The target is desulfoferrodoxin: MKEPKFFRCKHCGNIVEKIYDSGVVPVCCDEEMEELVANTVDASKEKHVPSVSVDGNIVKVQVGEVAHPMEEKHYIMWIYLLTKKGCQRKNLEPGEEPKAVFTLEDDELIAVYEYCNLHGLWKKELK

The starting binder is a nanobody (VHH): QWQLVESGGGLVQAGGSLRLSCTASGFKVSYYEIGWYRQTAGNEREWVAFIKPNGRTAYADSVKGRFTISRDNAKNTVYLQMNSLKPEDTAVYYCAAEIFKHGRNEDYWGQGTPVTVSS

Predicted starting complex, target first:
């Protein structure tokens, strides 16, 4: 399995994930995109590090231990599972709860990521 | 060299209208989320509205239905049309471009334009 590589445009806010990584840094708005590095922004860990519960093949995630705001200017945009065989992503919108439930089929959870529109990428490693 | 210059503020009676302008130089407004914020004495700046590069807009609850944000790319300018103004809309209004640095969003601010709404 491969750790996901996410990039964000410094200008327009486009976010991409390299599905296949050639090693070339993606370009957006005439500039190389910035790679997102999880857990590096100085912000509340209790609201940003995913809180993860695994029961059998069911993965329940809340962002974070204390529920994060879900407002137009400040919300969790998506929750992403890295698994042994791949990944799953569920998008969130302002006004929703900062939660997602996933089902694994013949697979094993490695890490959970989330992206806050103001405070960047955060993860919880399970292994 | 980047600049954001707000204009169009002034004194207006309650129920009236004003249009604020935010003109940029040194960068294209179409590349950034541009927001309007306002600040009263002794308080933190309050978000009012934004327009994203893709054209999506959003508003604070306190101004929904009364304020409209728009963008003219040819003039490199973002507008805030403020209708049905109330005394509580009195503030210094700022525009900002949202930039991304070191994994987080930050704002590049204009200098502000005062708006006073008299009762």
């Amino acid at each position: 399995m491969k750790e996901p590589k996410f990039f964000r445009c410094k200008h327009c806010g486009n976010i991409v994930e390299k599905i296949y990584d050639s090693g070339v840094v993606p370009v957006c708005c005439d500039e190389e995109m910035e790679e997102l590095v999880a857990n590096t922004v100085d912000a509340s860990k209790e609201k940003h590090v995913p809180s993860v519960s695994v029961d059998g093949n069911i993965v329940k995630v809340q962002v974070g231990e204390v529920a994060h705001p879900m407002e137009e200017k400040h919300y969790i945009m998506w929750i992403y599972l890295l698994t042994k065989k791949g990944c799953q992503r569920k998008n969130l919108e302002p006004g929703e709860e900062p939660k997602a439930v996933f089902t694994l089929e013949d697979d094993e959870l490695i890490a959970v990521y989330e992206y806050c529109n103001l405070h960047g990428l955060w993860k919880k490693e399970l292994k | 060299q980047w600049q954001l210059v707000e204009s169009g503020g002034g004194l207006v009676q309650a129920g009236g209208s004003l249009r604020l302008s935010c003109t940029a130089s040194g960068f294209k407004v179409s590349y950034y989320e541009i927001g309007w914020y306002r600040q009263t004495a002794g308080n933190e700046r309050e978000w009012v509205a934004f327009i994203k590069p893709n054209g999506r807009t959003a508003y604070a609850d306190s101004v929904k239905g009364r304020f409209t944000i728009s963008r003219d790319n040819a003039k490199n300018t973002v507008y805030l049309q403020m209708n049905s103004l109330k005394p509580e809309d009195t503030a210094v209004y700022y525009c900002a471009a949202e930039i991304f640095k070191h994994g987080r969003n930050e704002d590049y601010w204009g200098q502000g334009t005062p708006v006073t709404v008299s009762s």

Numbering is sequential along each chain, with no antibody scheme applied. The structures were computed, and every effect on binding is a prediction from a model's assessment of the interface, not a measurement.

In the starting complex, CDR1 lay against the target's His11, Cys12 and Cys29. Binder residues from CDR2 and the framework surrounded target Glu72 and Lys73, while the binder's Glu33 and Glu98 both formed salt bridges to that lysine. CDR3 reached across target Arg8, Lys10 and Glu34 toward Val41 and the stretch from Asn117 to His119. Each step was made on, and compared with, the best design so far, called the reference.

Step 1, Y32W+K101G+N105D, ranked far lower than the start. The binder's Tyr32 had hydrogen-bonded to target His11, its Asn105 had bonded to target Arg8, Asn117 and Leu118, and its Lys101 had made little contact. The variant could not be placed reliably, so its contacts are unknown and no single replacement can be blamed.

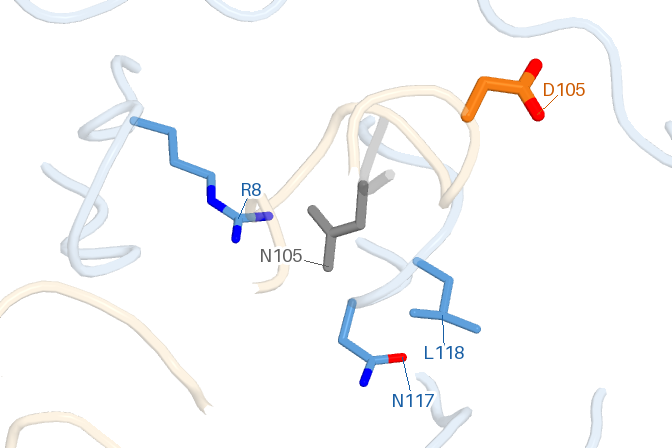
N105D overlaid on the earlier pose, with the old side chain gray, the new one orange, and target Arg8, Asn117 and Leu118 blue. Each close-up shows one of several predicted models, with close polar atoms joined by dashes; the text counts only contacts that most of the models share.

Step 2, Y31I+F100Y, was predicted to strengthen binding and became the reference. The binder's Ile31 kept the backbone hydrogen bond to target Cys12 and the packing against Cys29, but gave up His11. Its Tyr100 covered the same surface as the phenylalanine and added a backbone bond to target Lys10. Other CDR3 contacts were lost, so the gain has no clear structural explanation.

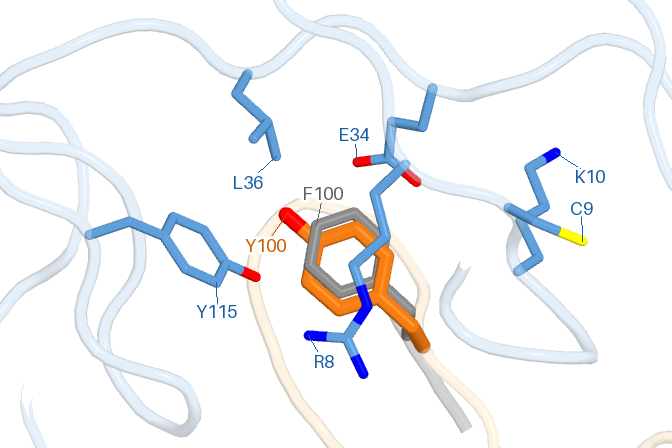
F100Y beside target Arg8, Lys10, Glu34 and Leu36.

With Y32Q+F50R in step 3, computed binding went down sharply, and no trustworthy pose emerged. Two aromatic rings were removed, one from target His11 and one from target Glu72 and Lys73. Flexible polar chains may substitute poorly for those flat surfaces, though the two effects cannot be separated.

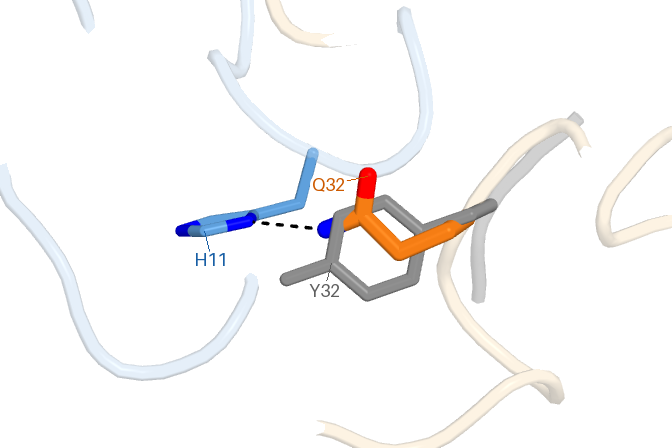
Y32Q with target His11.

Step 4, Y32V+Y100F, scored far below the reference. The binder's Phe100 retained the tyrosine's contacts, whereas Val32 only grazed target His11. That points to position 32, since valine is short and its side chain cannot hydrogen-bond.

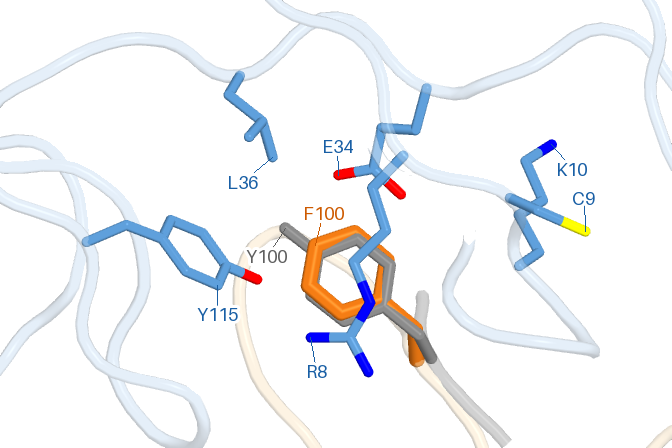
Y100F among target Arg8, Lys10, Glu34 and Leu36.

Step 5, I31R+E98T+Y100F, ranked higher, and all three replacements were carried forward. The binder's Arg31 preserved the contacts with target Cys12 and Cys29 and added a salt bridge to Asp30. Binder Glu98 had only skimmed target Lys73 in the outgoing reference, so threonine gave up little, and Phe100 matched the tyrosine's contacts. The binder's Asn105 lost its bond to target Asn117. The new charge pair is a plausible source of the gain, but it was never tested alone.

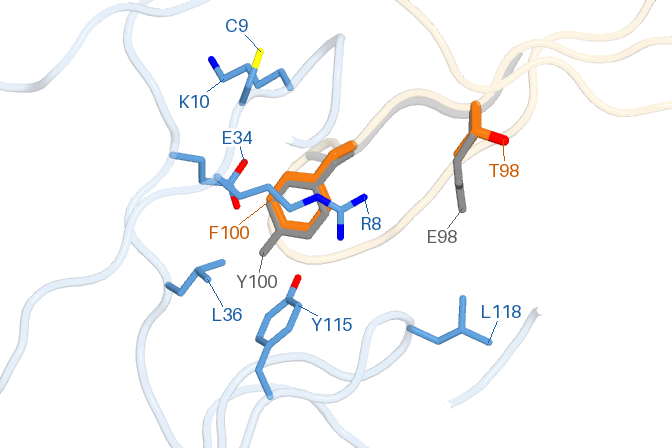
Y100F and E98T with target Arg8, Lys10, Glu34 and Leu118.

F100H, in step 6, left computed binding about level, and phenylalanine stayed. Histidine held on to target Arg8 and Lys10 but traded Glu34 and Leu36 for Gly13. Elsewhere, CDR3 regained its bond to target Asn117 and lost bonds to Glu34 and Asp42. A smaller, more polar ring was apparently tolerated.

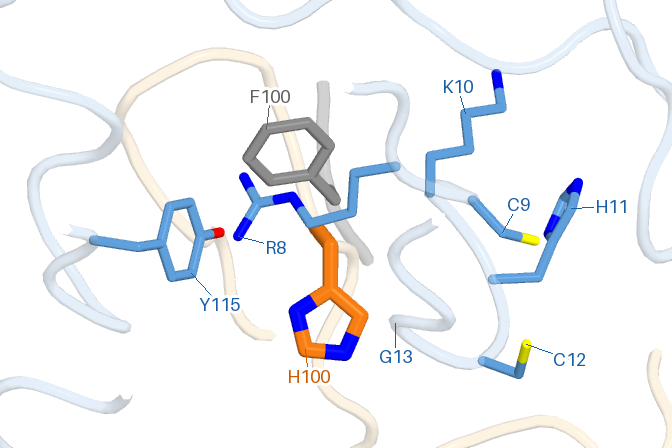
F100H near target Arg8, Lys10 and Gly13.

Step 7, Y32V+T98E, was predicted to weaken binding greatly. The binder's Glu98 formed a salt bridge with target Lys73, but Val32 again lost the hydrogen bond and close packing with target His11. New packing from binder Trp2 onto that histidine did not compensate. Y32V was shared with step 4, which makes it the likelier cause.

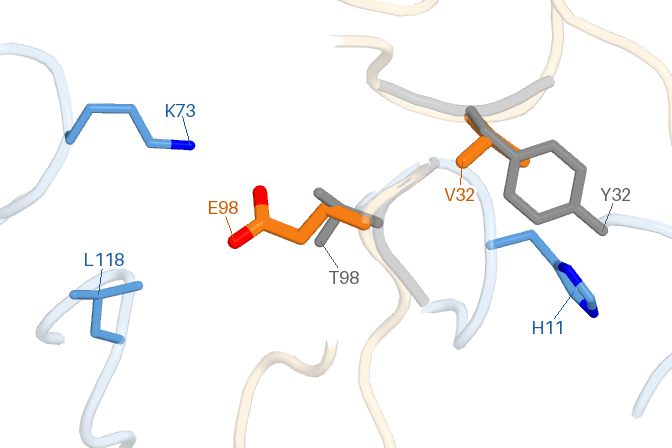
T98E and Y32V with target His11, Lys73 and Leu118.

Step 8, Y32L+K101R+H102G, ranked lower. The binder's Leu32 still rested against target His11, although without a hydrogen bond. Its Arg101 remained peripheral, and Gly102 kept the backbone bond to target Glu34. Leucine's better packing may explain why the drop was smaller than with valine, but the accompanying replacements also differed.

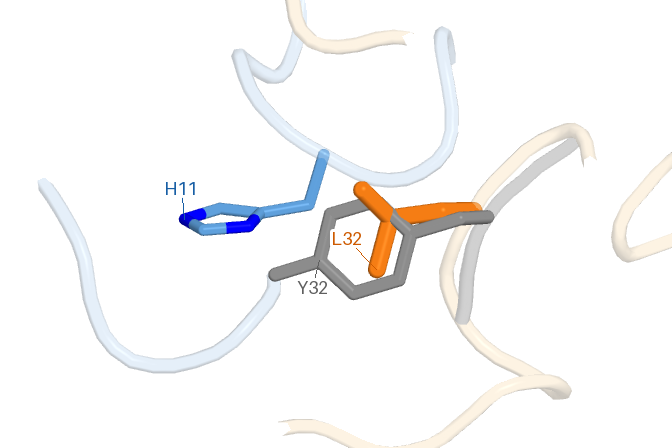
Y32L next to target His11.

In step 9, I99Q+F100R+G103M scored far below the reference. The binder's Arg100 put a positive charge close to target Arg8, where a neutral ring had sat. Its Met103 packed against target Val41 but lost the glycine's backbone bond to Glu34, and position 99 stayed marginal. Charge repulsion is a reasonable suspect, perhaps compounded by the loss of a flexible glycine.

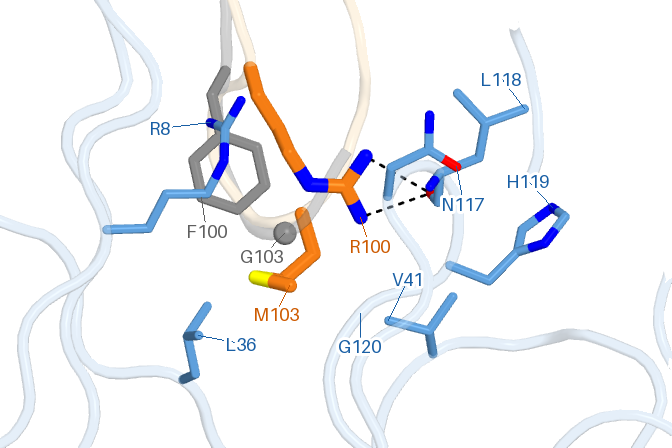
F100R and G103M with target Arg8, Val41 and Leu118.

With R104D alone in step 10, computed binding went up, giving a new reference. The arginine had bonded to the backbone of target Asp42, whereas the aspartate made no lasting target contact. Its neighbours shifted, however: binder Phe100 moved from target Glu34 and Leu36 to Cys12 and Gly13, and binder His102 exchanged its bond to target Glu34 for one to the Thr40 backbone. The benefit may therefore have been indirect, through the way CDR3 settled.

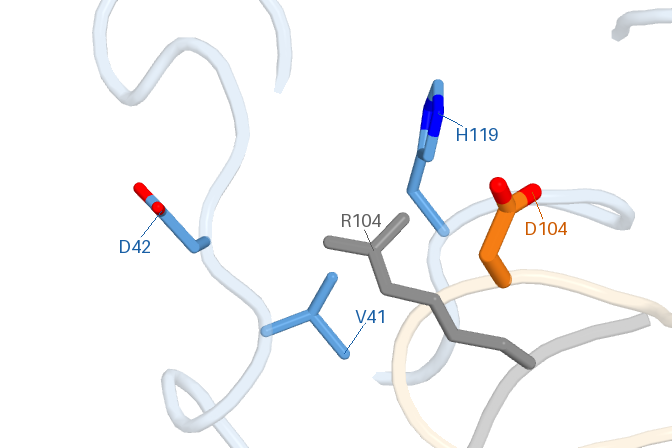
R104D with target Val41, Asp42 and His119.

Step 11, N105D, was expected to hurt binding. In this reference the binder's Asn105 again hydrogen-bonded to the backbone of target Asn117. Aspartate lost that bond, and binder His102 also let go of target Thr40. An amide can donate a hydrogen bond to a backbone carbonyl and a carboxylate cannot, which could explain the cost of so similar a shape.

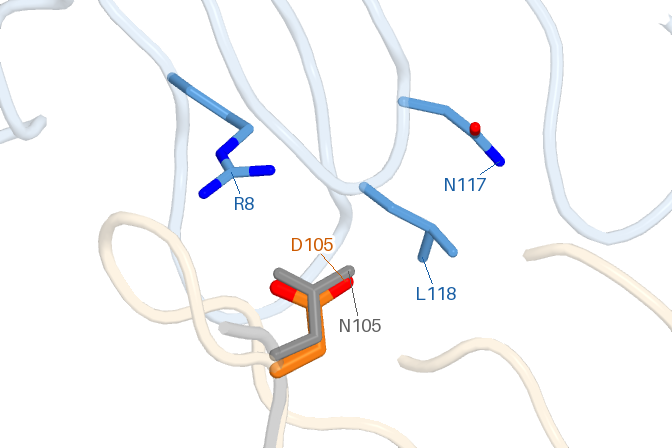
N105D beside target Arg8, Asn117 and Leu118.

H102F, in step 12, ranked lower. Histidine had both packed against target Thr40 and bonded to its backbone, while phenylalanine leaned on target Glu34 instead. A ring without polar atoms seemed unable to hold that part of the site.

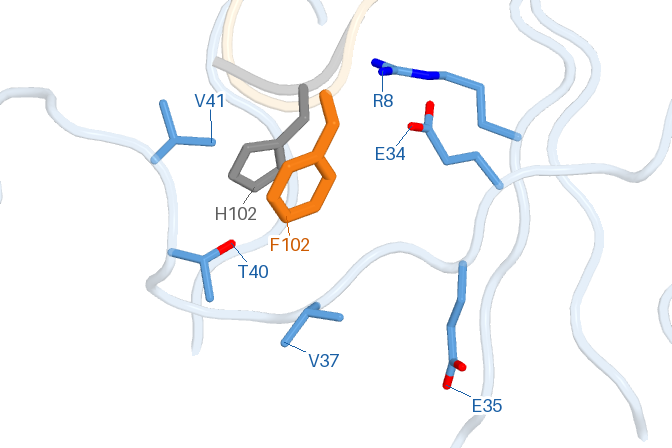
H102F near target Glu34, Thr40 and Val41.

Step 13, Y32F+T98E+H102G, sent computed binding far down. The binder's Phe32 kept its packing with target His11 but lacked the hydroxyl for a hydrogen bond. Its Gly102 gave up target Thr40 for a backbone bond to Glu34, and binder Glu98 formed no salt bridge this time. The losses at positions 32 and 102 may have added together.

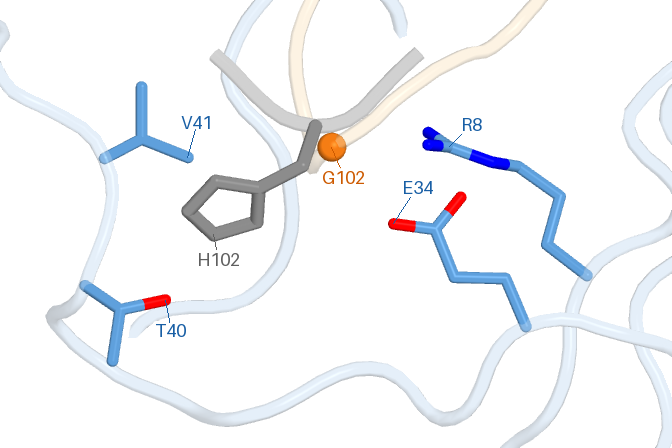
H102G with target Glu34 and Thr40.

Step 14, I99W+N105F, scored below the reference. The binder's Trp99 hardly reached target Lys10, just like the isoleucine. Its Phe105 packed against target Leu118 and His119 in place of the bond to Asn117, and CDR3 shifted from target Thr40 toward Glu34 and Arg8. The added hydrophobic contact apparently did not repay those losses.

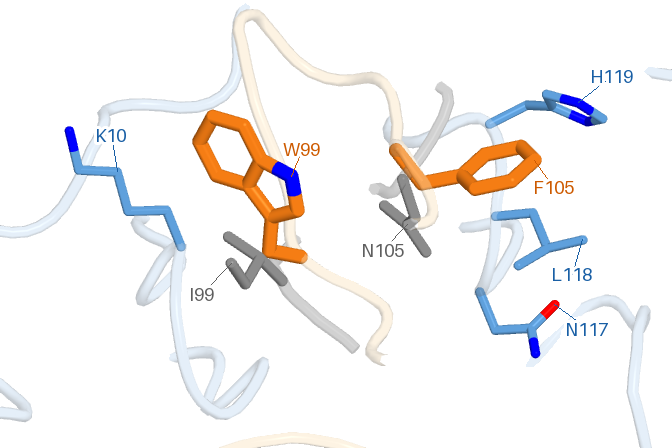
N105F and I99W with target Lys10, Asn117, Leu118 and His119.

Step 15, G103W, was predicted to weaken binding. Where glycine had made little contact, tryptophan lay across target Thr40, Val41 and Asp42, but the binder's His102 lost its hydrogen bond to Thr40. As with methionine earlier, bulk here may have disturbed the loop.

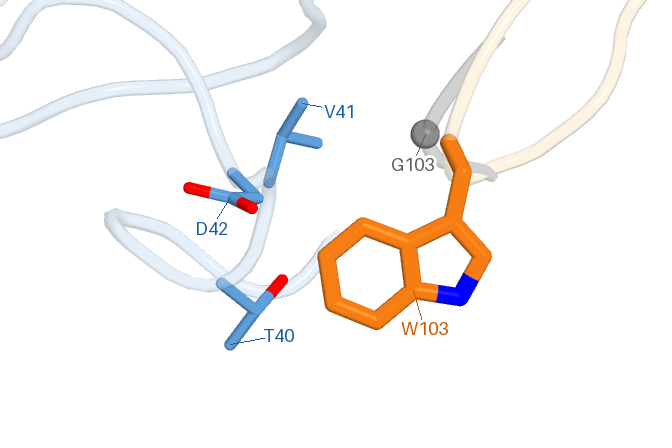
G103W beside target Thr40, Val41 and Asp42.

Step 16, R56Y, ranked about even with the reference and was not kept. Tyrosine replaced the salt bridge to target Glu72 with a hydrogen bond and packing, while binder Trp47 lost its contact with that glutamate. Either way of engaging Glu72 seemed adequate.

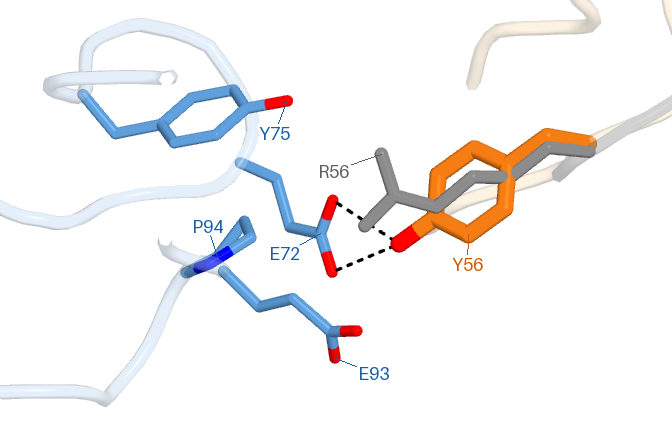
R56Y with target Glu72, Tyr75, Glu93 and Pro94.

The best design overall came from step 10. It differed from the start by Y31R+E98T+R104D and ranked far higher: QWQLVESGGGLVQAGGSLRLSCTASGFKVSRYEIGWYRQTAGNEREWVAFIKPNGRTAYADSVKGRFTISRDNAKNTVYLQMNSLKPEDTAVYYCAATIFKHGDNEDYWGQGTPVTVSS

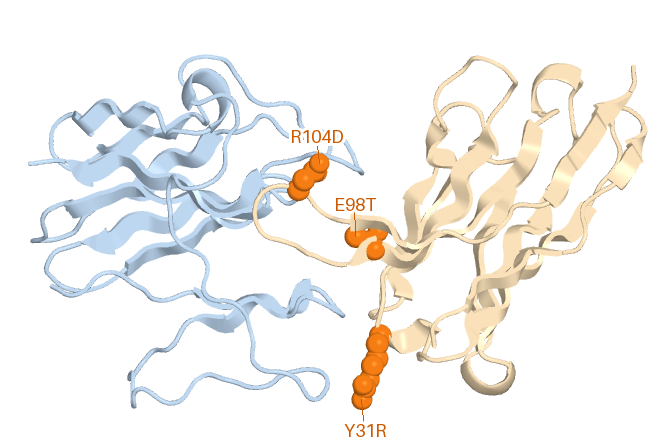
The final complex, with the target pale blue, the binder pale orange, and Y31R, E98T and R104D as orange spheres.

For this target, the predictions favor keeping tyrosine at binder position 32, where it both packs against and hydrogen-bonds to target His11. Every variant lacking it ranked lower, although each carried other replacements too. The best design also had Arg31 reaching target Asp30 and a small, neutral Thr98, whose contributions were not separated. Binder Glu33, Tyr37, Trp47 and Phe50 supplied charge, hydrogen bonding and aromatic surface around target Glu72 and Lys73, with either arginine or tyrosine serving at position 56.

In CDR3, the predictions favor a ring at 100 against target Arg8 and Lys10, histidine at 102 for the Thr40 backbone, glycine at 103, aspartate over arginine at 104, and asparagine at 105 for the Asn117 backbone. They disfavor bulk at 103, trading the hydrogen bonds at 102 or 105 for hydrophobic packing and, less certainly, a positive charge at 100 beside target Arg8.